Interviewer: The target is a cupin domain-containing protein from Actinomycetes.

Target sequence: MSTQEIAKVAAADIEPNRRRGGELRVVLGPKTAGATTGFLGVLTMAPGDYVSEHYHPYSEEFLYVVRGTLLVRVDSEPVELAAGEGLLVPINARHSVRNTSDEPAEAVFHLCPLAPRPELGHVDTESLPRPDEAQPGVGASR

Starting minibinder: GLSEEEIKEIEKFFKEEVKKRRKEVKERGEPEISESRVERFLNHVKYVIKVYDLSLEEMKEFVKNFVHYL

A model of the two together, with the target as the first chain:
């Protein structure tokens, strides 16, 4: 039998992070589940929500819309995603997310591989709406 | 690749870095690092040793950074 515990984590038990806008929850990651190669979470966006522009210098981002629609800009190119559609954001690609509809949207995101250290995982290219809020709980704070 | 002695040195270094990380977490009042997470991390370090052709020094740098995810 495996000596490793099976990790099951509910999004409802994760405090939302709003540092860049929207509501972001890292559900499975190094802190929550002992993940070693990446992390997975849920992005919830009310109508009009905006996630500020940033990029990931070490990770690809896999984004899959579960409900509603989202407008994602990747290197300034607009990409509209509806439920059932996925988008691959390449390493170093600047991206932002906006819910331009009048309905809520929900997406699953996954980033892999991990940056060498947690604080190196995101680079902001826009002013943050909540700059004093800690990073999402992927690893060490800040 | 790395010799058996170098692999043991990396595993010992990992344990030392985890001890430092546990002290930091305790000082900050963060939740204790579970043994199951440490075991997962060690298994990943062993994977990196096996799959990537990194030097001893490169592996130590990887470990030093990687434990900050704990």
């Amino acid at each position: 039998m495996s000596t490793q515990e099976i990790a099951k984590v509910a999004a409802a038990d994760i405090e939302p992070n709003r540092r860049r806008g929207g509501e972001l929850r890292v559900v499975l990651g190094p802190k929550t589940a002992g993940a070693t190669t990446g992390f997975l979470g849920v992005l919830t966006m009310a109508p009009g929500d905006y996630v500020s522009e940033h990029y990931h210098p070490y990770s690809e981002e896999f984004l899959y819309v579960v409900r509603g629609t989202l407008l994602v800009r990747v290197d300034s190119e607009p990409v509209e995603l509806a439920a059932g559609e996925g988008l691959l954001v390449p390493i170093n690609a600047r991206h932002s997310v906006r819910n331009t509809s009048d309905e809520p949207a929900e997406a699953v995101f996954h980033l892999c591989p991990l940056a060498p250290r947690p604080e190196l995982g995101h680079v902001d290219t826009e002013s943050l709406p909540r700059p004093d809020e800690a990073q999402p709980g992927v690893g060490a704070s800040r | 690749g790395l010799s058996e002695e170098e692999i043991k040195e990396i595993e010992k270094f990992f344990k030392e870095e985890v001890k430092k990380r546990r002290k930091e977490v305790k000082e900050r009042g963060e939740p204790e690092i579970s043994e199951s997470r440490v075991e997962r991390f060690l298994n990943h370090v062993k994977y990196v040793i096996k799959v990537y052709d990194l030097s001893l020094e490169e592996m130590k740098e990887f470990v030093k950074n990687f434990v900050h995810y704990l």

All structures and binding outcomes here are predicted rather than measured.

What happens with the binder mutations p.Asn65Lys and p.Leu70Tyr?

Designer: Asn65, in helix 3, touches target Pro116 and hydrogen-bonds to Arg117, while the terminal Leu70 grazes target Lys31. Computed binding goes down sharply, so the starting design remains the template, the base for further mutations. No reliable pose emerges. Lysine may repel Arg117, but either mutation could be responsible.

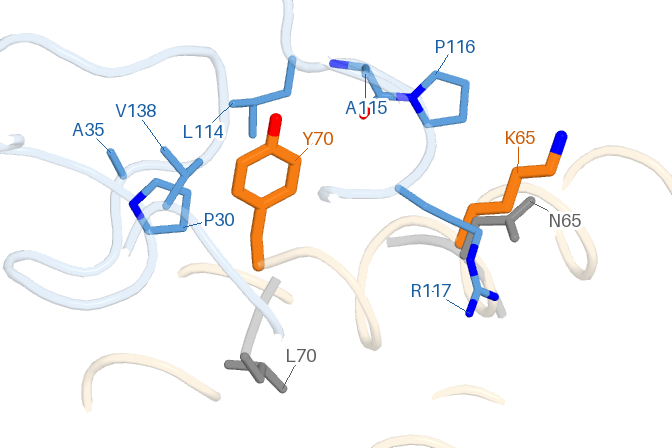
p.Asn65Lys and p.Leu70Tyr overlaid on the earlier pose near target Pro116 and Arg117, with old side chains gray, new ones orange and target residues blue. The close-ups each come from a single predicted structure, whose polar contacts are dashed; some don't hold up in repeat predictions, and the text doesn't count them.

Interviewer: What about p.Arg28Glu with p.His44Arg?

Designer: Arg28, in helix 1, brushes target Ser141, and His44, in helix 2, rests on target Thr36. Computed binding goes up, making this the template. Glu28 has no lasting contact, while Arg44 reaches both target Thr36 and Thr37. That longer reach may help, though neither mutation is tried alone.

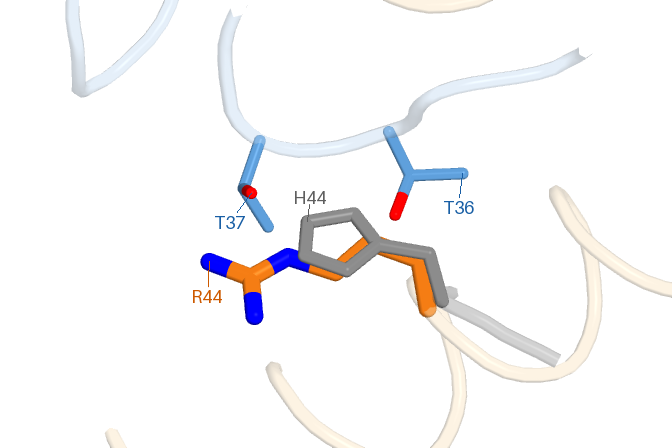
p.His44Arg beside target Thr36 and Thr37.

Interviewer: And p.Arg40Leu with p.Asn65Glu?

Designer: Arg40, in helix 2, hydrogen-bonds to the target backbone at Glu5, Ala33 and Gly34, and Asn65 bonds to target Arg117. Computed binding holds about level, and the template stays. Leu40 lies against target Gln4 and Gly34 without those bonds, while Glu65 forms a salt bridge with Arg117. A gain may offset a loss.

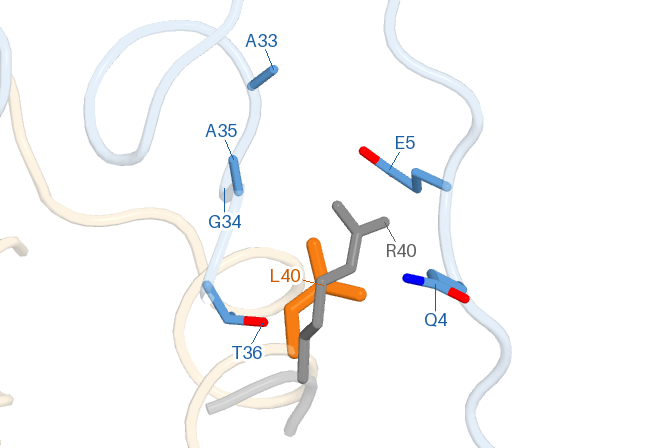
p.Arg40Leu near target Gln4, Glu5, Ala33 and Gly34.

Interviewer: How does p.Arg40Thr with p.Tyr69Ile fare?

Designer: Arg40 makes those backbone bonds. Tyr69, in helix 3, nestles among target Pro30, Leu114 and Pro118 and bonds to the backbone of Ala115 and Arg117. Computed binding goes far down, with no dependable pose. Both shorter, branched side chains may fall short of their partners.

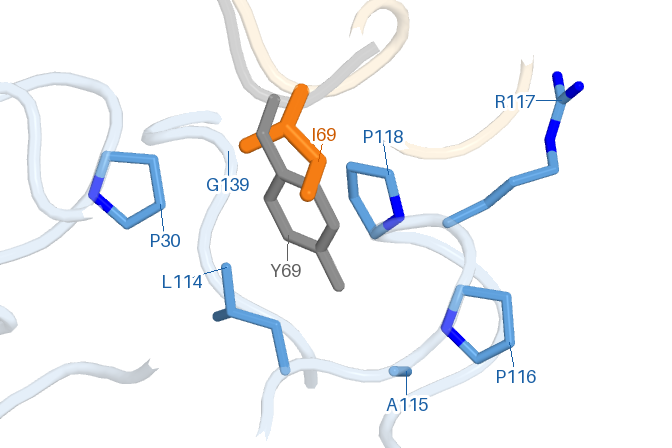
p.Tyr69Ile overlaid on the earlier pose, among target Pro30, Leu114 and Pro118.

Interviewer: What do p.His68Tyr and p.Tyr69Gln do?

Designer: His68 hydrogen-bonds to target Arg117 and touches Pro118, both also contacted by binder Tyr69. This variant sends computed binding steeply down, and its placement is uncertain. Glutamine probably cannot replace an aromatic ring against prolines and leucine, although Tyr68 may contribute.

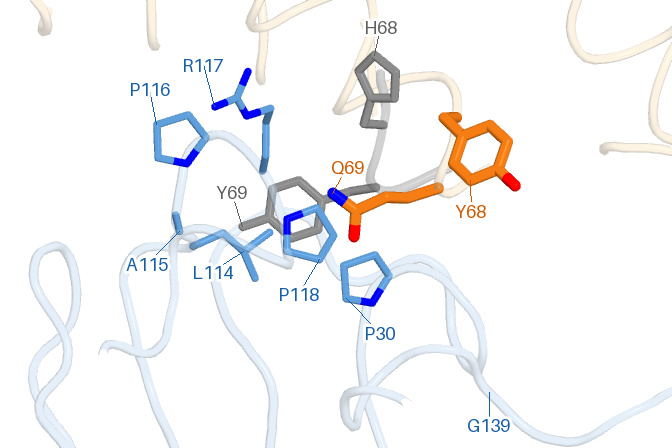
p.His68Tyr and p.Tyr69Gln near target Pro30, Leu114, Arg117 and Pro118.

Interviewer: And p.Arg37His alone?

Designer: Arg37, in helix 2, forms a salt bridge with target Glu5 and bonds to the backbone of Lys31 and Thr32. Computed binding goes up, and His37 joins the template. It keeps contact with target Ala33 and Gly34 and bonds to the Gly34 backbone, which binder Arg40 releases. A compact ring seems to suit these small loop residues, even at the cost of a salt bridge.

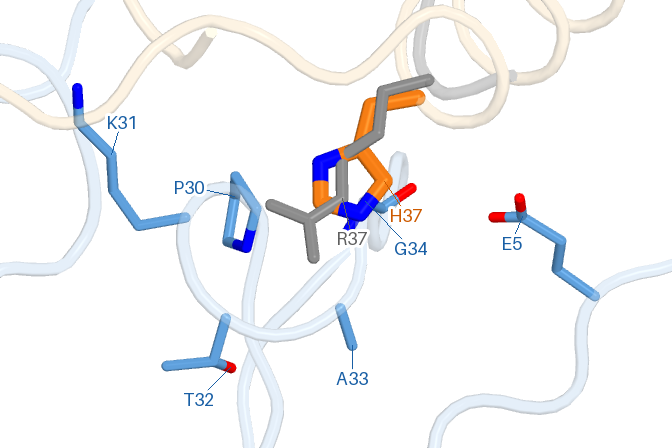
p.Arg37His near target Glu5, Lys31, Ala33 and Gly34.

Interviewer: What follows from p.Ser36Asn with p.Arg44Thr?

Designer: Ser36, in helix 2, hydrogen-bonds to target Glu5, and Arg44 spans target Thr36 and Thr37. Computed binding goes down. Asn36 touches Glu5 without the bond, while Thr44 bonds to Thr36 but loses Thr37. Either loss could matter.

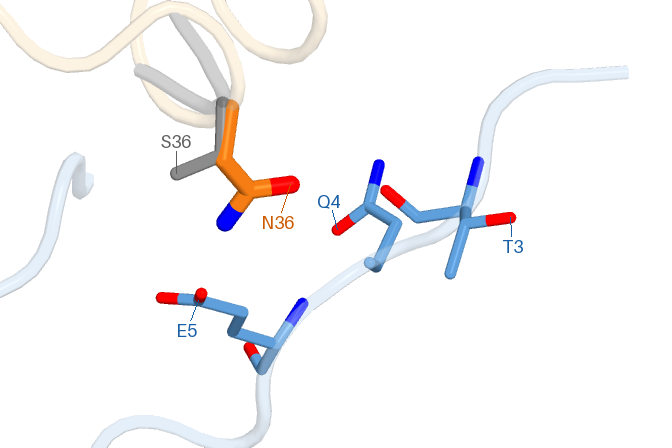
p.Ser36Asn beside target Thr3, Gln4 and Glu5.

Interviewer: How about p.Arg40Lys with p.His68Leu?

Designer: Arg40 bonds to the target backbone at Glu5 and Ala33, and His68 bonds to target Arg117 and, backbone to backbone, Ala140. The pair takes computed binding up and enters the template. Lys40 keeps both bonds and adds contact with target Gln4, while binder Glu39 gains a bond to target Thr3. Leu68 lies against target Arg117 and Pro118 without hydrogen bonds, suggesting that nonpolar contact suffices there. The credit cannot be divided.

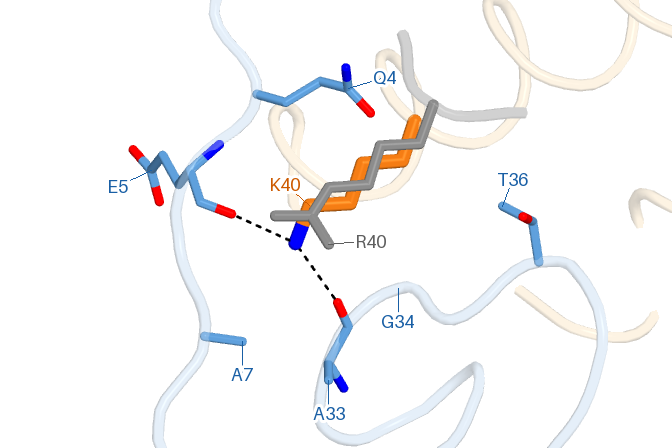
p.Arg40Lys among target Gln4, Glu5, Ala33 and Gly34.

Interviewer: What of p.Lys40Arg with p.Phe41Val?

Designer: Lys40 links target Glu5 and Ala33, and its neighbor Phe41 covers target Gly34 and Thr36. Computed binding goes down heavily. Arg40 retains the backbone bonds, but Val41 scarcely reaches Thr36, and binder His37 loses its bond to Gly34. Since earlier templates accommodate Arg40, the missing ring is the likelier cause.

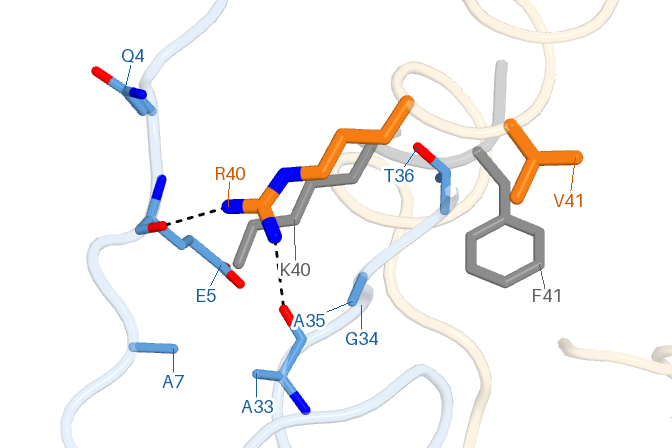
p.Lys40Arg and p.Phe41Val near target Glu5, Gly34 and Thr36.

Interviewer: And p.Glu39Thr?

Designer: Glu39, in helix 2, touches target Ser2 and hydrogen-bonds to Thr3. Computed binding barely moves, so the template keeps Glu39. Thr39 contacts only Ser2, which suggests that bonds to this possibly flexible chain end add little.

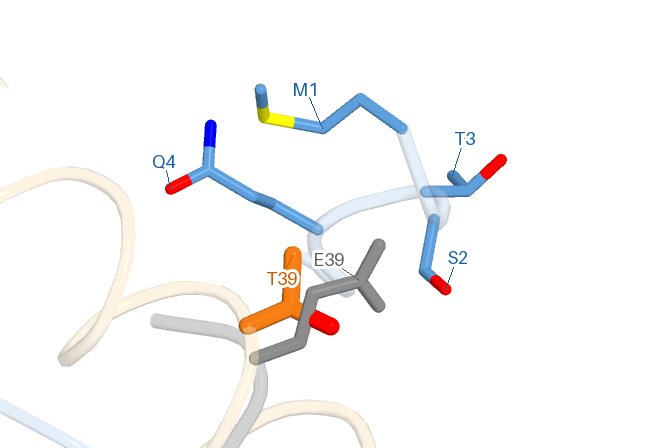
p.Glu39Thr beside target Ser2 and Thr3.

Interviewer: Suppose p.Ser34Thr accompanies p.Glu39Thr?

Designer: Ser34, in a binder loop, has no stable partner, while Glu39 holds target Thr3. Again computed binding is about unchanged. Thr34 stays clear of the target, and Thr39 only skims target Met1, Thr3 and Gln4, consistent with a tolerant edge.

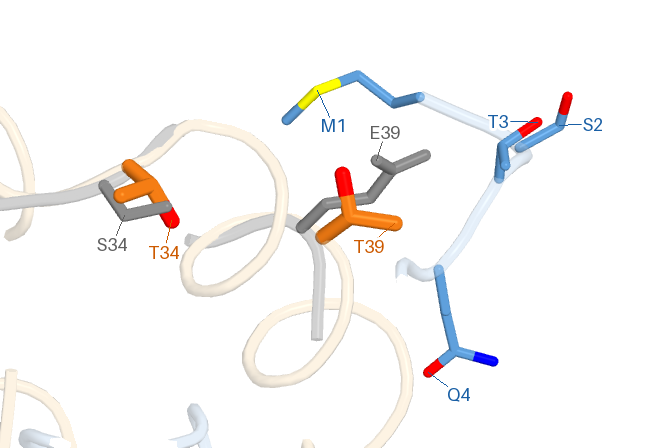
p.Ser34Thr and p.Glu39Thr with target Met1 through Gln4.

Interviewer: And p.Ser34Thr by itself?

Designer: Ser34 has no persistent contact to lose. Computed binding stays level, and the template is unchanged. Threonine finds no partner either, so its extra methyl group probably goes unused.

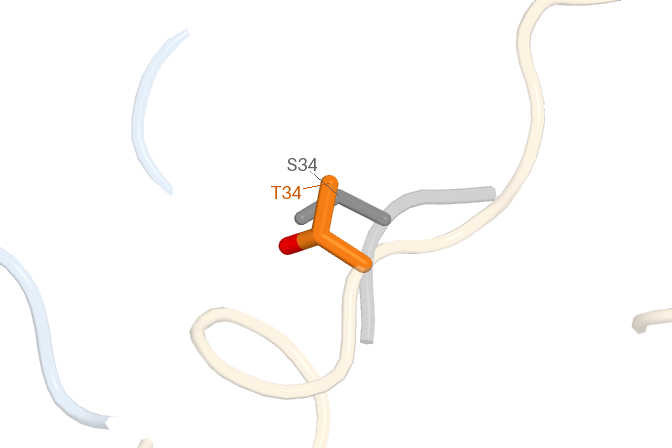
p.Ser34Thr, with no target residue close enough to draw.

Interviewer: What comes of p.Lys40Arg with p.Asn65Arg?

Designer: Lys40 contacts target Gln4, Glu5, Ala33 and Gly34, and Asn65 bonds to target Arg117. Computed binding goes a long way down. Arg40 keeps the backbone bonds but loses Gln4. Arg65 touches target Pro116 and Arg117 without a hydrogen bond, and binder Leu68 loses Arg117. Charge repulsion would fit both this and the Lys65 variant, though neither isolates it.

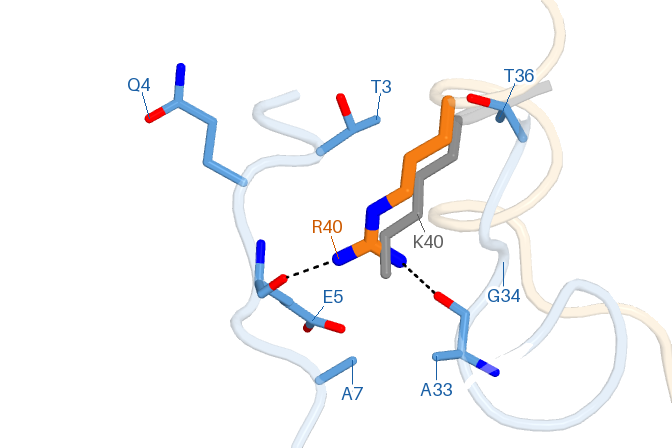
p.Lys40Arg near target Gln4, Glu5, Ala33 and Gly34.

Interviewer: How about p.Lys40Glu with p.Asn65Gly?

Designer: Lys40 bonds to the target backbone at Glu5 and Ala33, and Asn65 to target Arg117. Computed binding goes down drastically, leaving no trustworthy pose. Glutamate cannot donate those bonds and may repel Glu5, while glycine removes a side chain and may loosen helix 3.

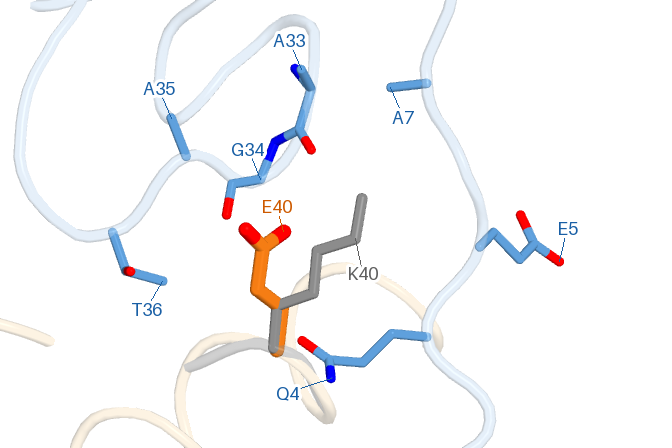
p.Lys40Glu overlaid on the earlier pose, near target Glu5 and Ala33.

Interviewer: And p.Lys40Met with p.Phe41Trp?

Designer: Lys40 supplies the same backbone bonds, and Phe41 sits on target Gly34 and Thr36. Computed binding goes sharply down. Trp41 adds contacts with target Pro30 and Ala35 and a bond to Gly34, but Met40 makes no hydrogen bonds, and binder Glu39 loses target Thr3. The Leu40 variant loses backbone bonds without such a fall, so tryptophan's bulk may matter, but the contacts do not settle it.

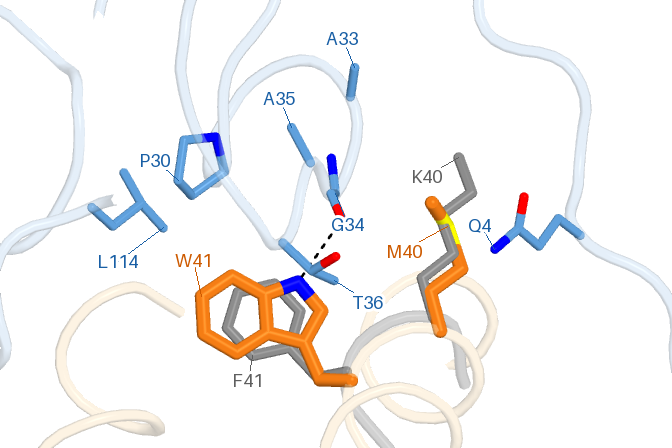
p.Lys40Met and p.Phe41Trp near target Gln4, Pro30, Gly34 and Thr36.

Interviewer: What does p.Phe62Tyr do?

Designer: Phe62, in helix 3, makes no consistent target contact. There is little change in computed binding, and the template stands. Tyr62 makes none either, so its hydroxyl appears to add nothing to the interface.

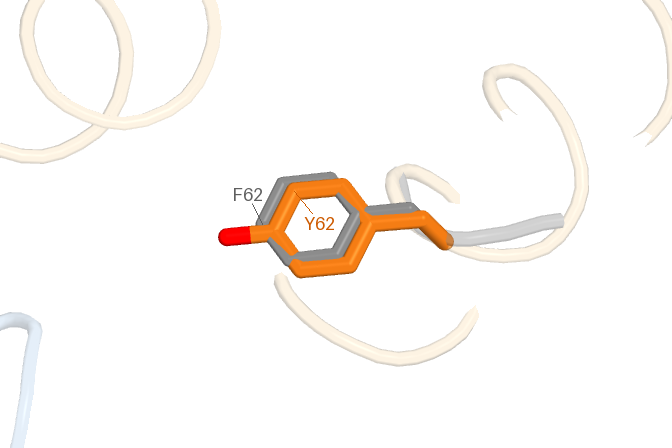
p.Phe62Tyr, with no target residue within drawing range.

Interviewer: What about p.Leu68Ile with p.Tyr69His?

Designer: Leu68 leans on target Arg117 and Pro118, and Tyr69 on those plus Pro30, Leu114 and Ala115. This pair brings computed binding down. Ile68 loses Arg117, while His69 keeps most partners and the Ala115 backbone bond. A smaller ring may partly substitute for tyrosine, which would explain a milder fall than in the Ile69 and Gln69 variants.

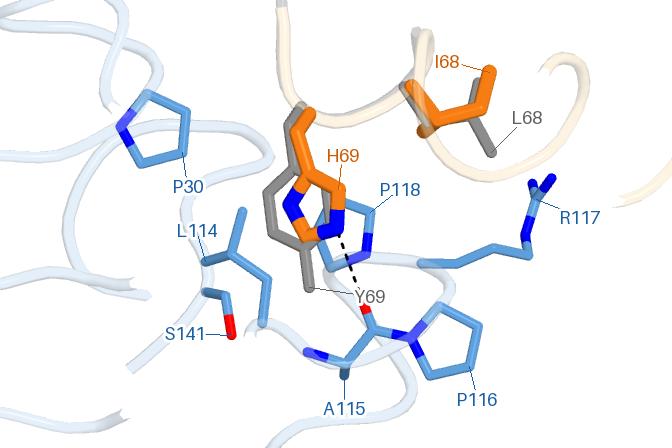
p.Leu68Ile and p.Tyr69His among target Pro30, Ala115, Arg117 and Pro118.

Interviewer: And p.Glu27Lys?

Designer: Glu27, in helix 1, has no regular target partner. Computed binding remains much the same, so the mutation is left out. Lys27 also lacks a partner, probably sitting too far away for the charge reversal to matter.

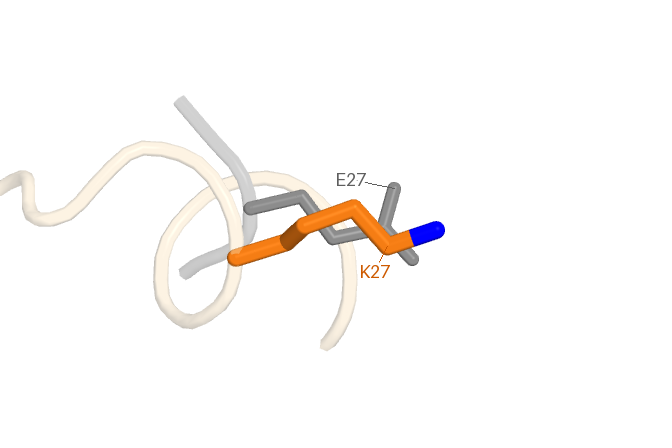
p.Glu27Lys, with no target residue near enough to show.

Interviewer: Which design comes out best overall?

Designer: The template carrying p.Arg28Glu, p.Arg37His, p.Arg40Lys, p.His44Arg and p.His68Leu. Its computed binding is far above the starting design's, and its interface is predicted with confidence.

Final sequence: GLSEEEIKEIEKFFKEEVKKRRKEVKEEGEPEISESHVEKFLNRVKYVIKVYDLSLEEMKEFVKNFVLYL

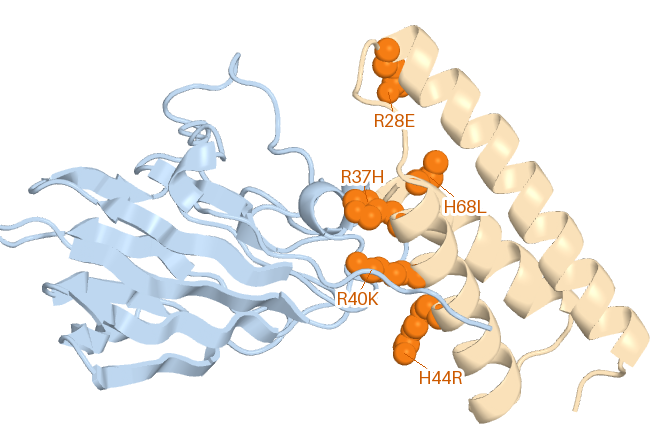
The whole final complex, with the target pale blue, the binder pale orange and side chains that differ from the start as orange spheres.

Interviewer: What does this target want from a binder?

Designer: The predictions favor two helices lying against the target's loops, though paired mutations leave many individual preferences inferred. On binder helix 2, they favor a compact His37 against target Ala33 and Gly34, a hydrogen-bond donor such as Lys40 for the backbone of target Glu5 and Ala33, Phe41 over target Gly34 and Thr36, and a long Arg44 reaching target Thr37.

On helix 3, they favor the aromatic Tyr69 among target Pro30, Leu114 and Pro118, a nonpolar Leu68 alongside it, and an acceptor at position 65, asparagine or perhaps glutamate, facing target Arg117. Binder positions 27, 34, 39 and 62 tolerate the substitutions tried.

The predictions argue against positive charge at 65, negative charge at 40, a much smaller or larger residue at 41, and replacing the tyrosine at 69.